# Engineering a nanobody against a Paracoccus SH3 domain-containing protein

The target was an SH3 domain-containing protein from *Paracoccus*, possibly represented here by just one domain.

Target sequence: MRSPFAALLALTVATGCAVGSGAVAQGAGPDDLLKLRKGPGLEHDVIIGLPDGTRLTRQNCVPNNGRVWCRVFLTDRPSVSGYASAEYLAHR

Starting nanobody sequence: DVQLVESGGGLVQPGGSLRLSCAASGDISNINLMGWYRQAPGKQRELVATIDSGGNPYYADSVKGRFTISRDNAKNTVYLQMNSLRPEDTAVYYCNANVRRGGGRWKDYWGQGTLVTVSS

In silico complex, binder last:
């Protein structure tokens, strides 16, 4: 006798869905760039410089040495991700 | 300090091509990233393309497949080959160098810009 109840949990894996809040690069100014870095801190190498107005999706944030660093990705190209200082991330 | 000199801008018809050059000089040993940004009148400066010290490029979606960035390390020069040009590519194009200065500091240097006009 029976254990007829298969687990109802048909796990659908939603690959490629990015979780986070909408953000925009802001406050770097017209002659400066928001640095997207390999890790959460000034000691980490710069991947790319992003001008004000760049659309980002903000994920988790961590403190490091008196600054807050958020993992972000480019909203229009999510495969490009890194860390940015929260002071340059505005809600959109 | 780092000096950047752009050249190669001009007037071109839609569908045409231009090649921009940016020569870097001065204290260039710690350049992390070089790239091209552009600014049309009344708009914010936007990213076009970058290339890191290992030769890995990045392109904005608006130019991907049409523009190619390359680097000649012997001449400390980066190039932007712009093909299939469109009127919306009209802007002043600025060369940028991102330089590591130690102590977690990074500094951007900019050229004076070169005008690209795409018009029939």
């Amino acid at each position: 006798m029976r254990s007829p109840f298969a687990a109802l949990l048909a796990l659908t894996v939603a690959t490629g869905c990015a979780v986070g809040s909408g953000a925009v690069a802001q406050g770097a100014g017209p002659d400066d760039l928001l640095k997207l870095r390999k890790g959460p801190g000034l000691e980490h190498d710069v991947i790319i410089g992003l001008p004000d107005g760049t659309r980002l999706t903000r994920q988790n944030c961590v403190p490091n040495n008196g600054r807050v660093w958020c993992r972000v990705f480019l909203t229009d190209r999510p495969s490009v991700s890194g860390y940015a200082s929260a002071e340059y991330l505005a809600h959109r | 300090d780092v000096q950047l000199v752009e050249s190669g801008g001009g007037l071109v018809q839609p569908g045409g091509s231009l090649r921009l050059s940016c020569a870097a000089s001065g204290d260039i040993s710690n350049i992390n990233l070089m790239g091209w940004y552009r600014q049309a009148p009344g708009k914010q400066r936007e990213l076009v393309a970058t290339i890191d010290s290992g030769g890995n490029p990045y392109y904005a979606d608006s130019v991907k497949g049409r523009f190619t960035i390359s680097r000649d390390n012997a001449k400390n020069t980066v190039y932007l080959q712009m093909n299939s040009l469109r009127p919306e590519d009209t802007a002043v194009y600025y060369c940028n160098a991102n330089v590591r200065r130690g102590g977690g500091r990074w500094k951007d240097y900019w050229g004076q810009g070169t005008l690209v006009t795409v018009s029939s």

The target's site included hydrophobic residues, among them Val46, Ile47, Ile48 and Val80, and charged ones, including Asp32, Lys35, Glu43, Asp45 and Arg77. Every structure and binding outcome described here was computed rather than measured. Each mutant was built from, and compared with, the incumbent, the best design so far. Residues are numbered sequentially along each chain, not by an antibody scheme.

## Mutant 1

The binder received glycine in place of Leu33, a CDR1 residue that lay against target Ile48. Predicted binding showed a loss relative to the incumbent. No reliable pose emerged, but removing the side chain probably sacrificed hydrophobic contact.

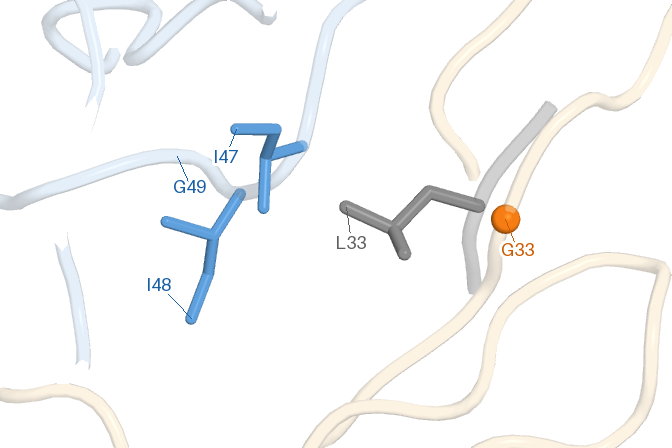
Glycine (orange) in place of binder Leu33 (gray), with target Ile47, Ile48 and Gly49 (blue). These views use one predicted model apiece and draw its polar contacts as dashes; the text follows the consensus of the predictions, so the two can differ.

## Mutant 2

Tryptophan stood in place of binder Tyr58 in CDR2, and serine in place of Arg100 in CDR3. The tyrosine had contacted target Ile48, Leu74, Arg77 and Val80, while the arginine formed a salt bridge with target Asp45.

With this pair included, the binder was expected to underperform the incumbent. It could not be placed with confidence. Added bulk, the missing positive charge or both may have been responsible.

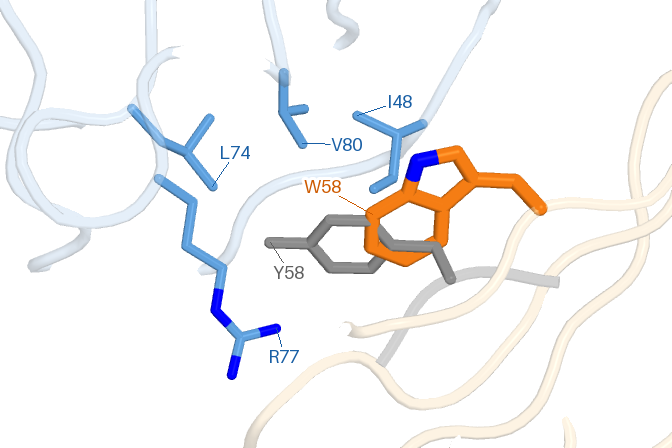
Tryptophan in place of binder Tyr58, with target Ile48, Leu74, Arg77 and Val80.

## Mutant 3

Isoleucine was put in place of binder Leu33, the neighbor of target Ile48. Against the incumbent, this mutant was predicted to bind more weakly. Its pose was uncertain. Isoleucine branches closer to the backbone than leucine, which may have fitted poorly in this background.

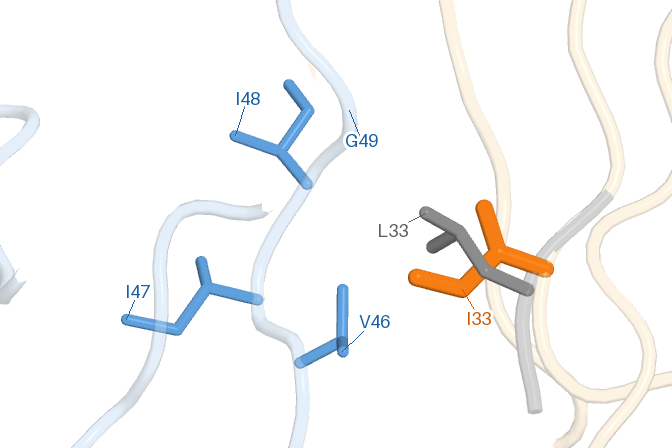
Isoleucine in place of binder Leu33, with target Val46 through Gly49.

## Mutant 4

Leucine took the place of binder Asn32, which hydrogen-bonded to the backbone of target Val46. The substitution likely made a looser binder, according to the prediction. No dependable pose was found, but a leucine side chain cannot form that bond, which could explain the loss.

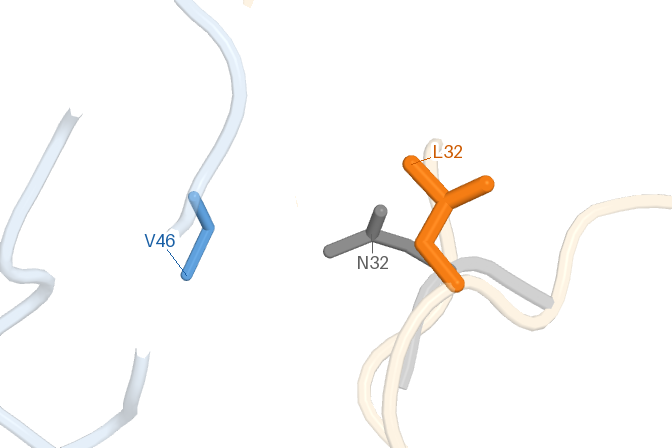
Leucine in place of binder Asn32, with target Val46.

## Mutant 5

The binder carried tryptophan in place of Leu33, leucine in place of Tyr58 and glutamate in place of Asp108. Leu33 and Tyr58 had both touched target Ile48, while Asp108 formed a salt bridge with target Lys35 near the like-charged target Asp32.

Modelled engagement of the target waned. With the pose unresolved, no single substitution could be blamed.

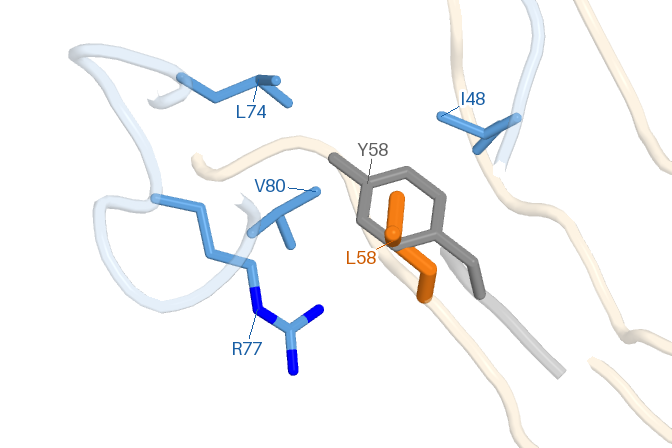
Leucine in place of binder Tyr58, with target Ile48, Leu74, Arg77 and Val80.

## Mutant 6

Aspartate stood in place of binder Asn96, which grazed target Leu33. The computed result was a loss of binding relative to the incumbent. The geometry was uncertain, although a charge beside a hydrophobic residue may have been costly to strip of water.

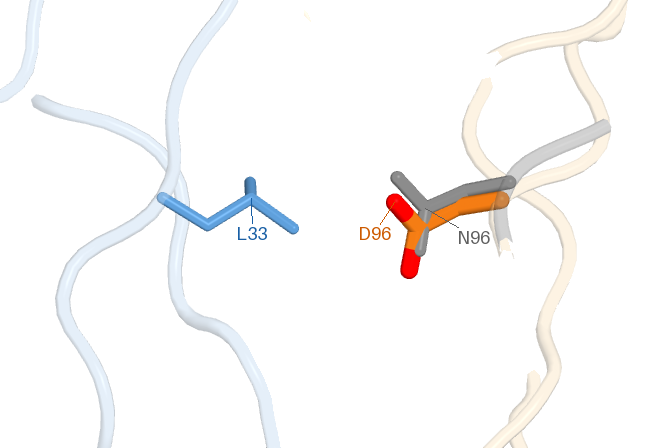
Aspartate in place of binder Asn96, with target Leu33.

## Mutant 7

This mutant had methionine in place of Tyr59 and aspartate in place of both Asn96 and Gly104. Tyr59 had hydrogen-bonded through its backbone to target Arg77, Asn96 had grazed target Leu33, and Gly104 had brushed target Arg37 and Leu42.

With these substitutions, the binder was predicted to underperform the incumbent. It had no trustworthy pose. Asp96, already unfavorable alone, may have contributed.

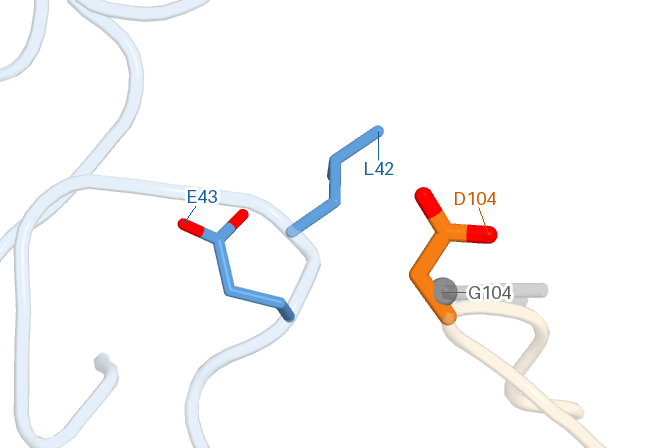
Aspartate in place of binder Gly104, with target Leu42 and Glu43.

## Mutant 8

Isoleucine went in place of binder Tyr58, which rested against target Ile48, Leu74, Arg77 and Val80. Compared with the incumbent, the mutant was predicted to bind far more tightly.

Ile58 touched only target Ile48 and Val80. Elsewhere, binder Tyr37 gained contact with target Pro51, and binder Asp108 with target Leu33. A compact aliphatic side chain probably let the binder seat better than an aromatic ring did. Leucine had been tried here only alongside other substitutions, so its own merit was unknown. This mutant became the incumbent.

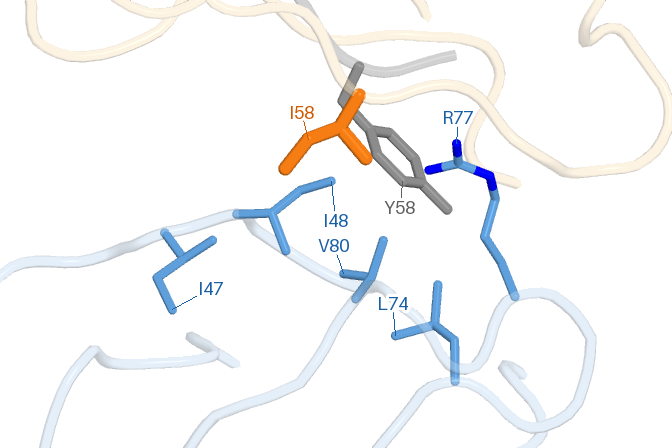
Isoleucine in place of binder Tyr58, with target Ile48, Leu74, Arg77 and Val80.

## Mutant 9

The binder received histidine in place of Tyr59, now only lightly touching target Arg77, and leucine in place of Gly104, which brushed target Arg37 and Leu42. Predicted engagement waned sharply. No reliable pose remained, so contacts could not explain the loss.

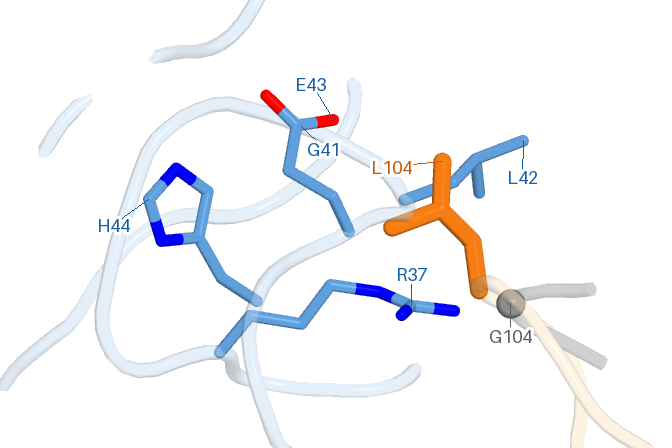
Leucine in place of binder Gly104, overlaid on the incumbent's pose, with target Arg37, Leu42 and Glu43.

## Mutant 10

In CDR3, proline stood in place of Gly103, which had no steady target contact, and glutamate in place of Gly104, which skimmed target Arg37 and Leu42. By prediction, the pair made a far tighter binder.

Pro103 lightly touched target Leu42 and Glu43, and Glu104 packed against both despite sharing the latter's charge. Binder Arg100 and Trp106 gained hydrogen bonds to the backbones of target Glu43 and Leu42, respectively. Replacing flexible glycines may have steadied the loop in a useful shape, though neither substitution was tested alone. Both were carried forward.

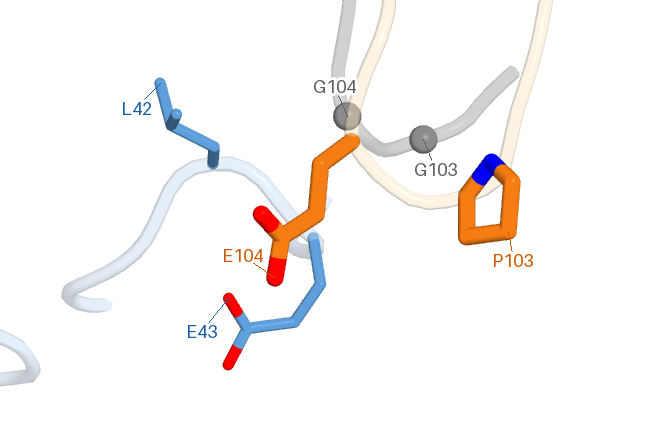
Proline and glutamate in place of binder Gly103 and Gly104, with target Leu42 and Glu43.

## Mutant 11

The binder had isoleucine in place of Leu33, lysine in place of Arg100 and asparagine in place of Asp108. Leu33 now lay along target Val46, Ile47 and Ile48. Arg100 held target Asp45 and the Glu43 backbone, and Asp108 paired with target Lys35 near target Asp32.

The predicted result was approximate parity with the incumbent, which was retained. Ile33 lost target Ile48, and Lys100 kept only the salt bridge. Asn108 gave up its salt bridge but hydrogen-bonded to target Asp32 and touched target Leu33. Binder Asn32 and Trp106 lost their hydrogen bonds, while Trp106 reached target Lys35. Gains and losses apparently balanced.

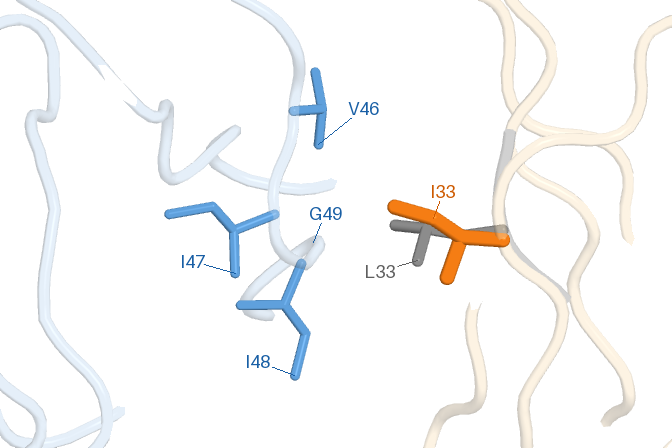
Isoleucine in place of binder Leu33, with target Val46 through Gly49.

## Mutant 12

This mutant combined arginine in place of Asn32, lysine in place of Arg100 and asparagine in place of Asp108. Their partners on the target had been, respectively, the Val46 backbone, Glu43 with Asp45, and Lys35.

With all three included, the binder was expected to underperform the incumbent. Arg32 took over the salt bridge to target Asp45, Lys100 made only glancing contact, and Asn108 bonded to target Asp32. The lost hydrogen bonds to the target backbone may have outweighed these replacements.

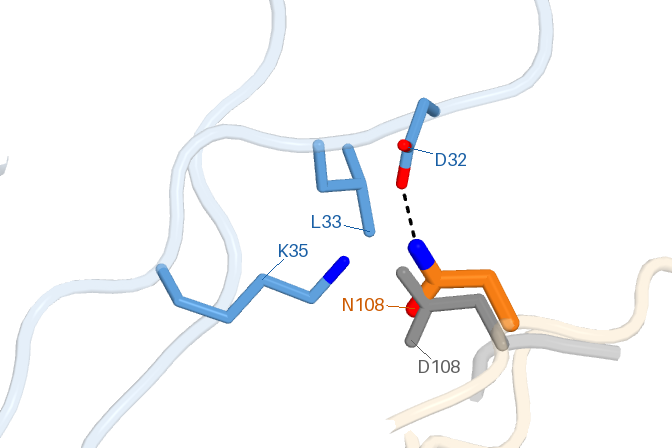
Asparagine in place of binder Asp108, with target Asp32, Leu33 and Lys35.

## Mutant 13

Arginine stood in place of binder Leu33, which covered target Val46 through Ile48, and glutamine in place of Arg100, the partner of target Glu43 and Asp45. Against the incumbent, predicted binding was far weaker. No credible pose emerged. Placing a charge against hydrophobic residues while removing one from a salt bridge was a plausible cause.

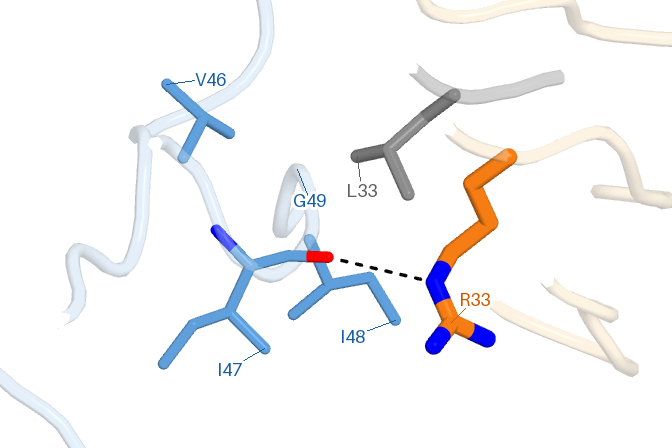
Arginine in place of binder Leu33, with target Val46 through Gly49.

## Mutant 14

The binder received serine in place of Gly102, which had no steady target contact, and asparagine in place of Asp108, the partner of target Lys35. The pair was computed to make a far looser binder.

Ser102 found no lasting partner, while Asn108 bonded to target Asp32 and touched target Leu33. Binder Asn32 and Trp106 lost their hydrogen bonds, and Glu104 its packing against target Glu43. Since Mutant 11 had tolerated Asn108, the loop may have needed glycine's backbone freedom at position 102.

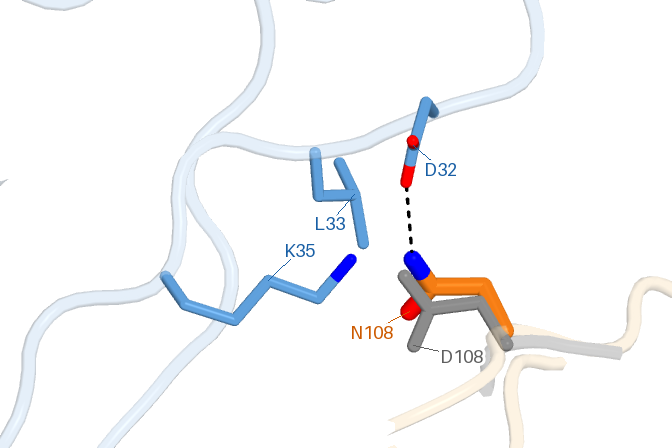
Asparagine in place of binder Asp108, with target Asp32, Leu33 and Lys35.

## Mutant 15

This mutant had isoleucine in place of Leu33, leucine in place of Asn98 and asparagine in place of Asp108. Leu33 had covered target Val46 through Ile48, Asn98 had grazed target Lys35 and Val46, and Asp108 had paired with target Lys35 near target Asp32.

Predicted engagement intensified, and all three substitutions were carried forward. Ile33 contacted target Val46, Leu98 extended its light contacts to target Ile48 and Gly49, and Asn108 hydrogen-bonded to target Asp32. Binder Asn32 and Trp106 again lost their hydrogen bonds. Comparison with Mutant 11 suggested a benefit from hydrophobic Leu98, from keeping Arg100, or from both.

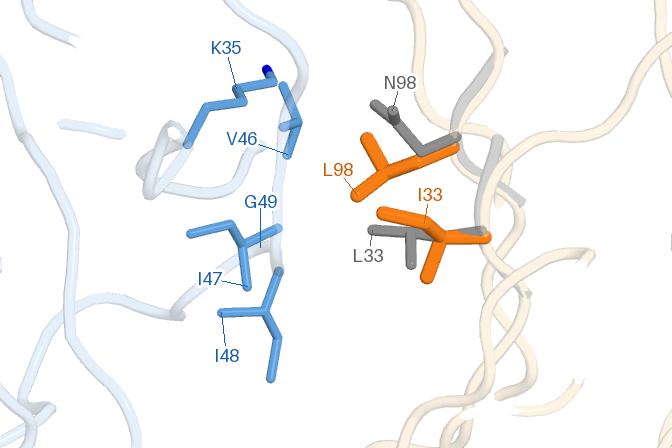
Isoleucine and leucine in place of binder Leu33 and Asn98, with target Lys35 and Val46 through Gly49.

## Mutant 16

The binder carried alanine in place of Leu98, serine in place of Arg100 and glutamate in place of Pro103. Leu98 had skimmed target Lys35, Val46, Ile48 and Gly49, Arg100 had held target Glu43 and Asp45, and Pro103 had brushed target Leu42 and Glu43.

The result was a large loss of predicted binding. None of the new residues made steady contact, and binder Glu104 and Trp106 lost their packing against target Glu43 and Asp45, respectively. CDR3 had probably loosened its hold, which a new salt bridge between binder Asp61 and target Arg77 did not offset.

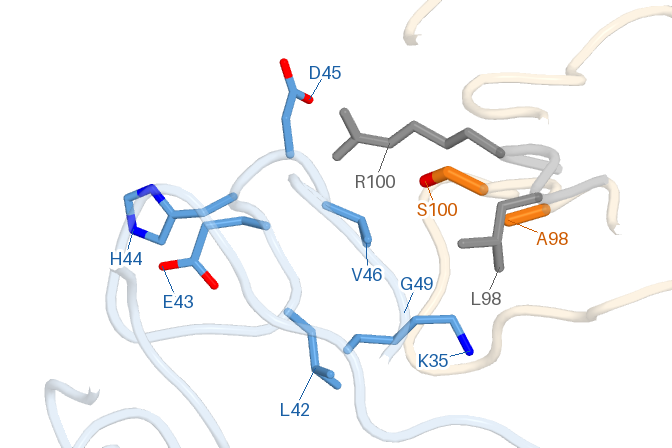
Alanine and serine in place of binder Leu98 and Arg100, with target Lys35, Glu43, Asp45 and Val46.

## Mutant 17

Lysine went in place of binder Thr50, a CDR2 residue resting against target Ile48. With it, the binder was expected to fall far short of the incumbent. Its pose was unresolved, but a long, charged side chain probably suited this hydrophobic surface poorly.

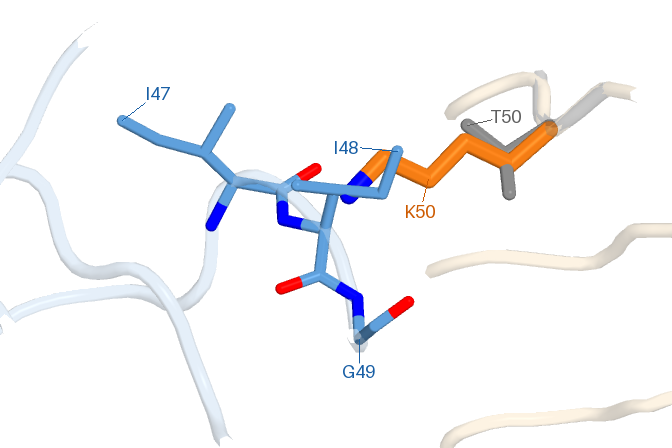
Lysine in place of binder Thr50, overlaid on the incumbent's pose, with target Ile47, Ile48 and Gly49.

## The final design and the target's preferences

Mutant 15 was the best design, with a confidently modelled interface and far better predicted binding than the start. Its accumulated substitutions were Ile33, Ile58, Leu98, Pro103, Glu104 and Asn108.

Final sequence: DVQLVESGGGLVQPGGSLRLSCAASGDISNINIMGWYRQAPGKQRELVATIDSGGNPIYADSVKGRFTISRDNAKNTVYLQMNSLRPEDTAVYYCNALVRRGPERWKNYWGQGTLVTVSS

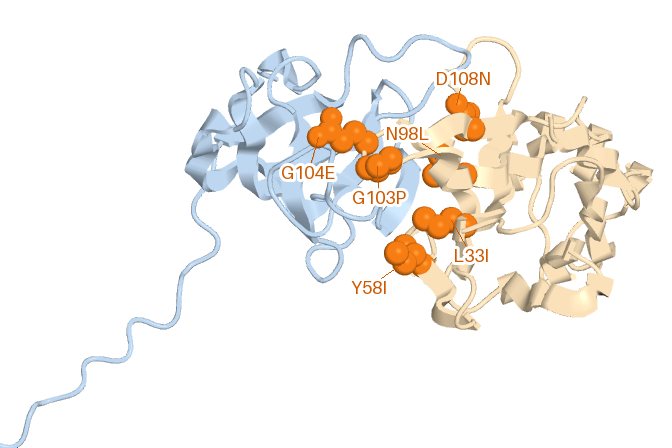
The final complex, with the target pale blue, the binder pale orange and the substituted side chains as orange spheres.

The predictions favored modestly sized, uncharged side chains over target Val46, Ile48 and Val80, supplied by binder Ile33, Leu47, Thr50 and Ile58. Of these, only Ile58 was shown to help as a single substitution. The framework aromatics Tyr37 and Trp110, never varied, covered target Leu33 and hydrogen-bonded to the target backbone.

In CDR3, the predictions favored Arg100 for target Asp45 and the Glu43 backbone, Pro103 with Glu104 beside target Leu42, and the unvaried Trp106 against target Asp45 and Val46. Hydrophobic Leu98 and neutral Asn108, the partner of target Asp32, were favored only as part of a combination.

The predictions argued against a charge at binder position 50 or 96, glycine at 33 and leucine at 32. Less directly, because the substitutions came in groups, they disfavored bulky or charged residues at 33, tryptophan at 58, short neutral residues at 100 and replacement of Gly102.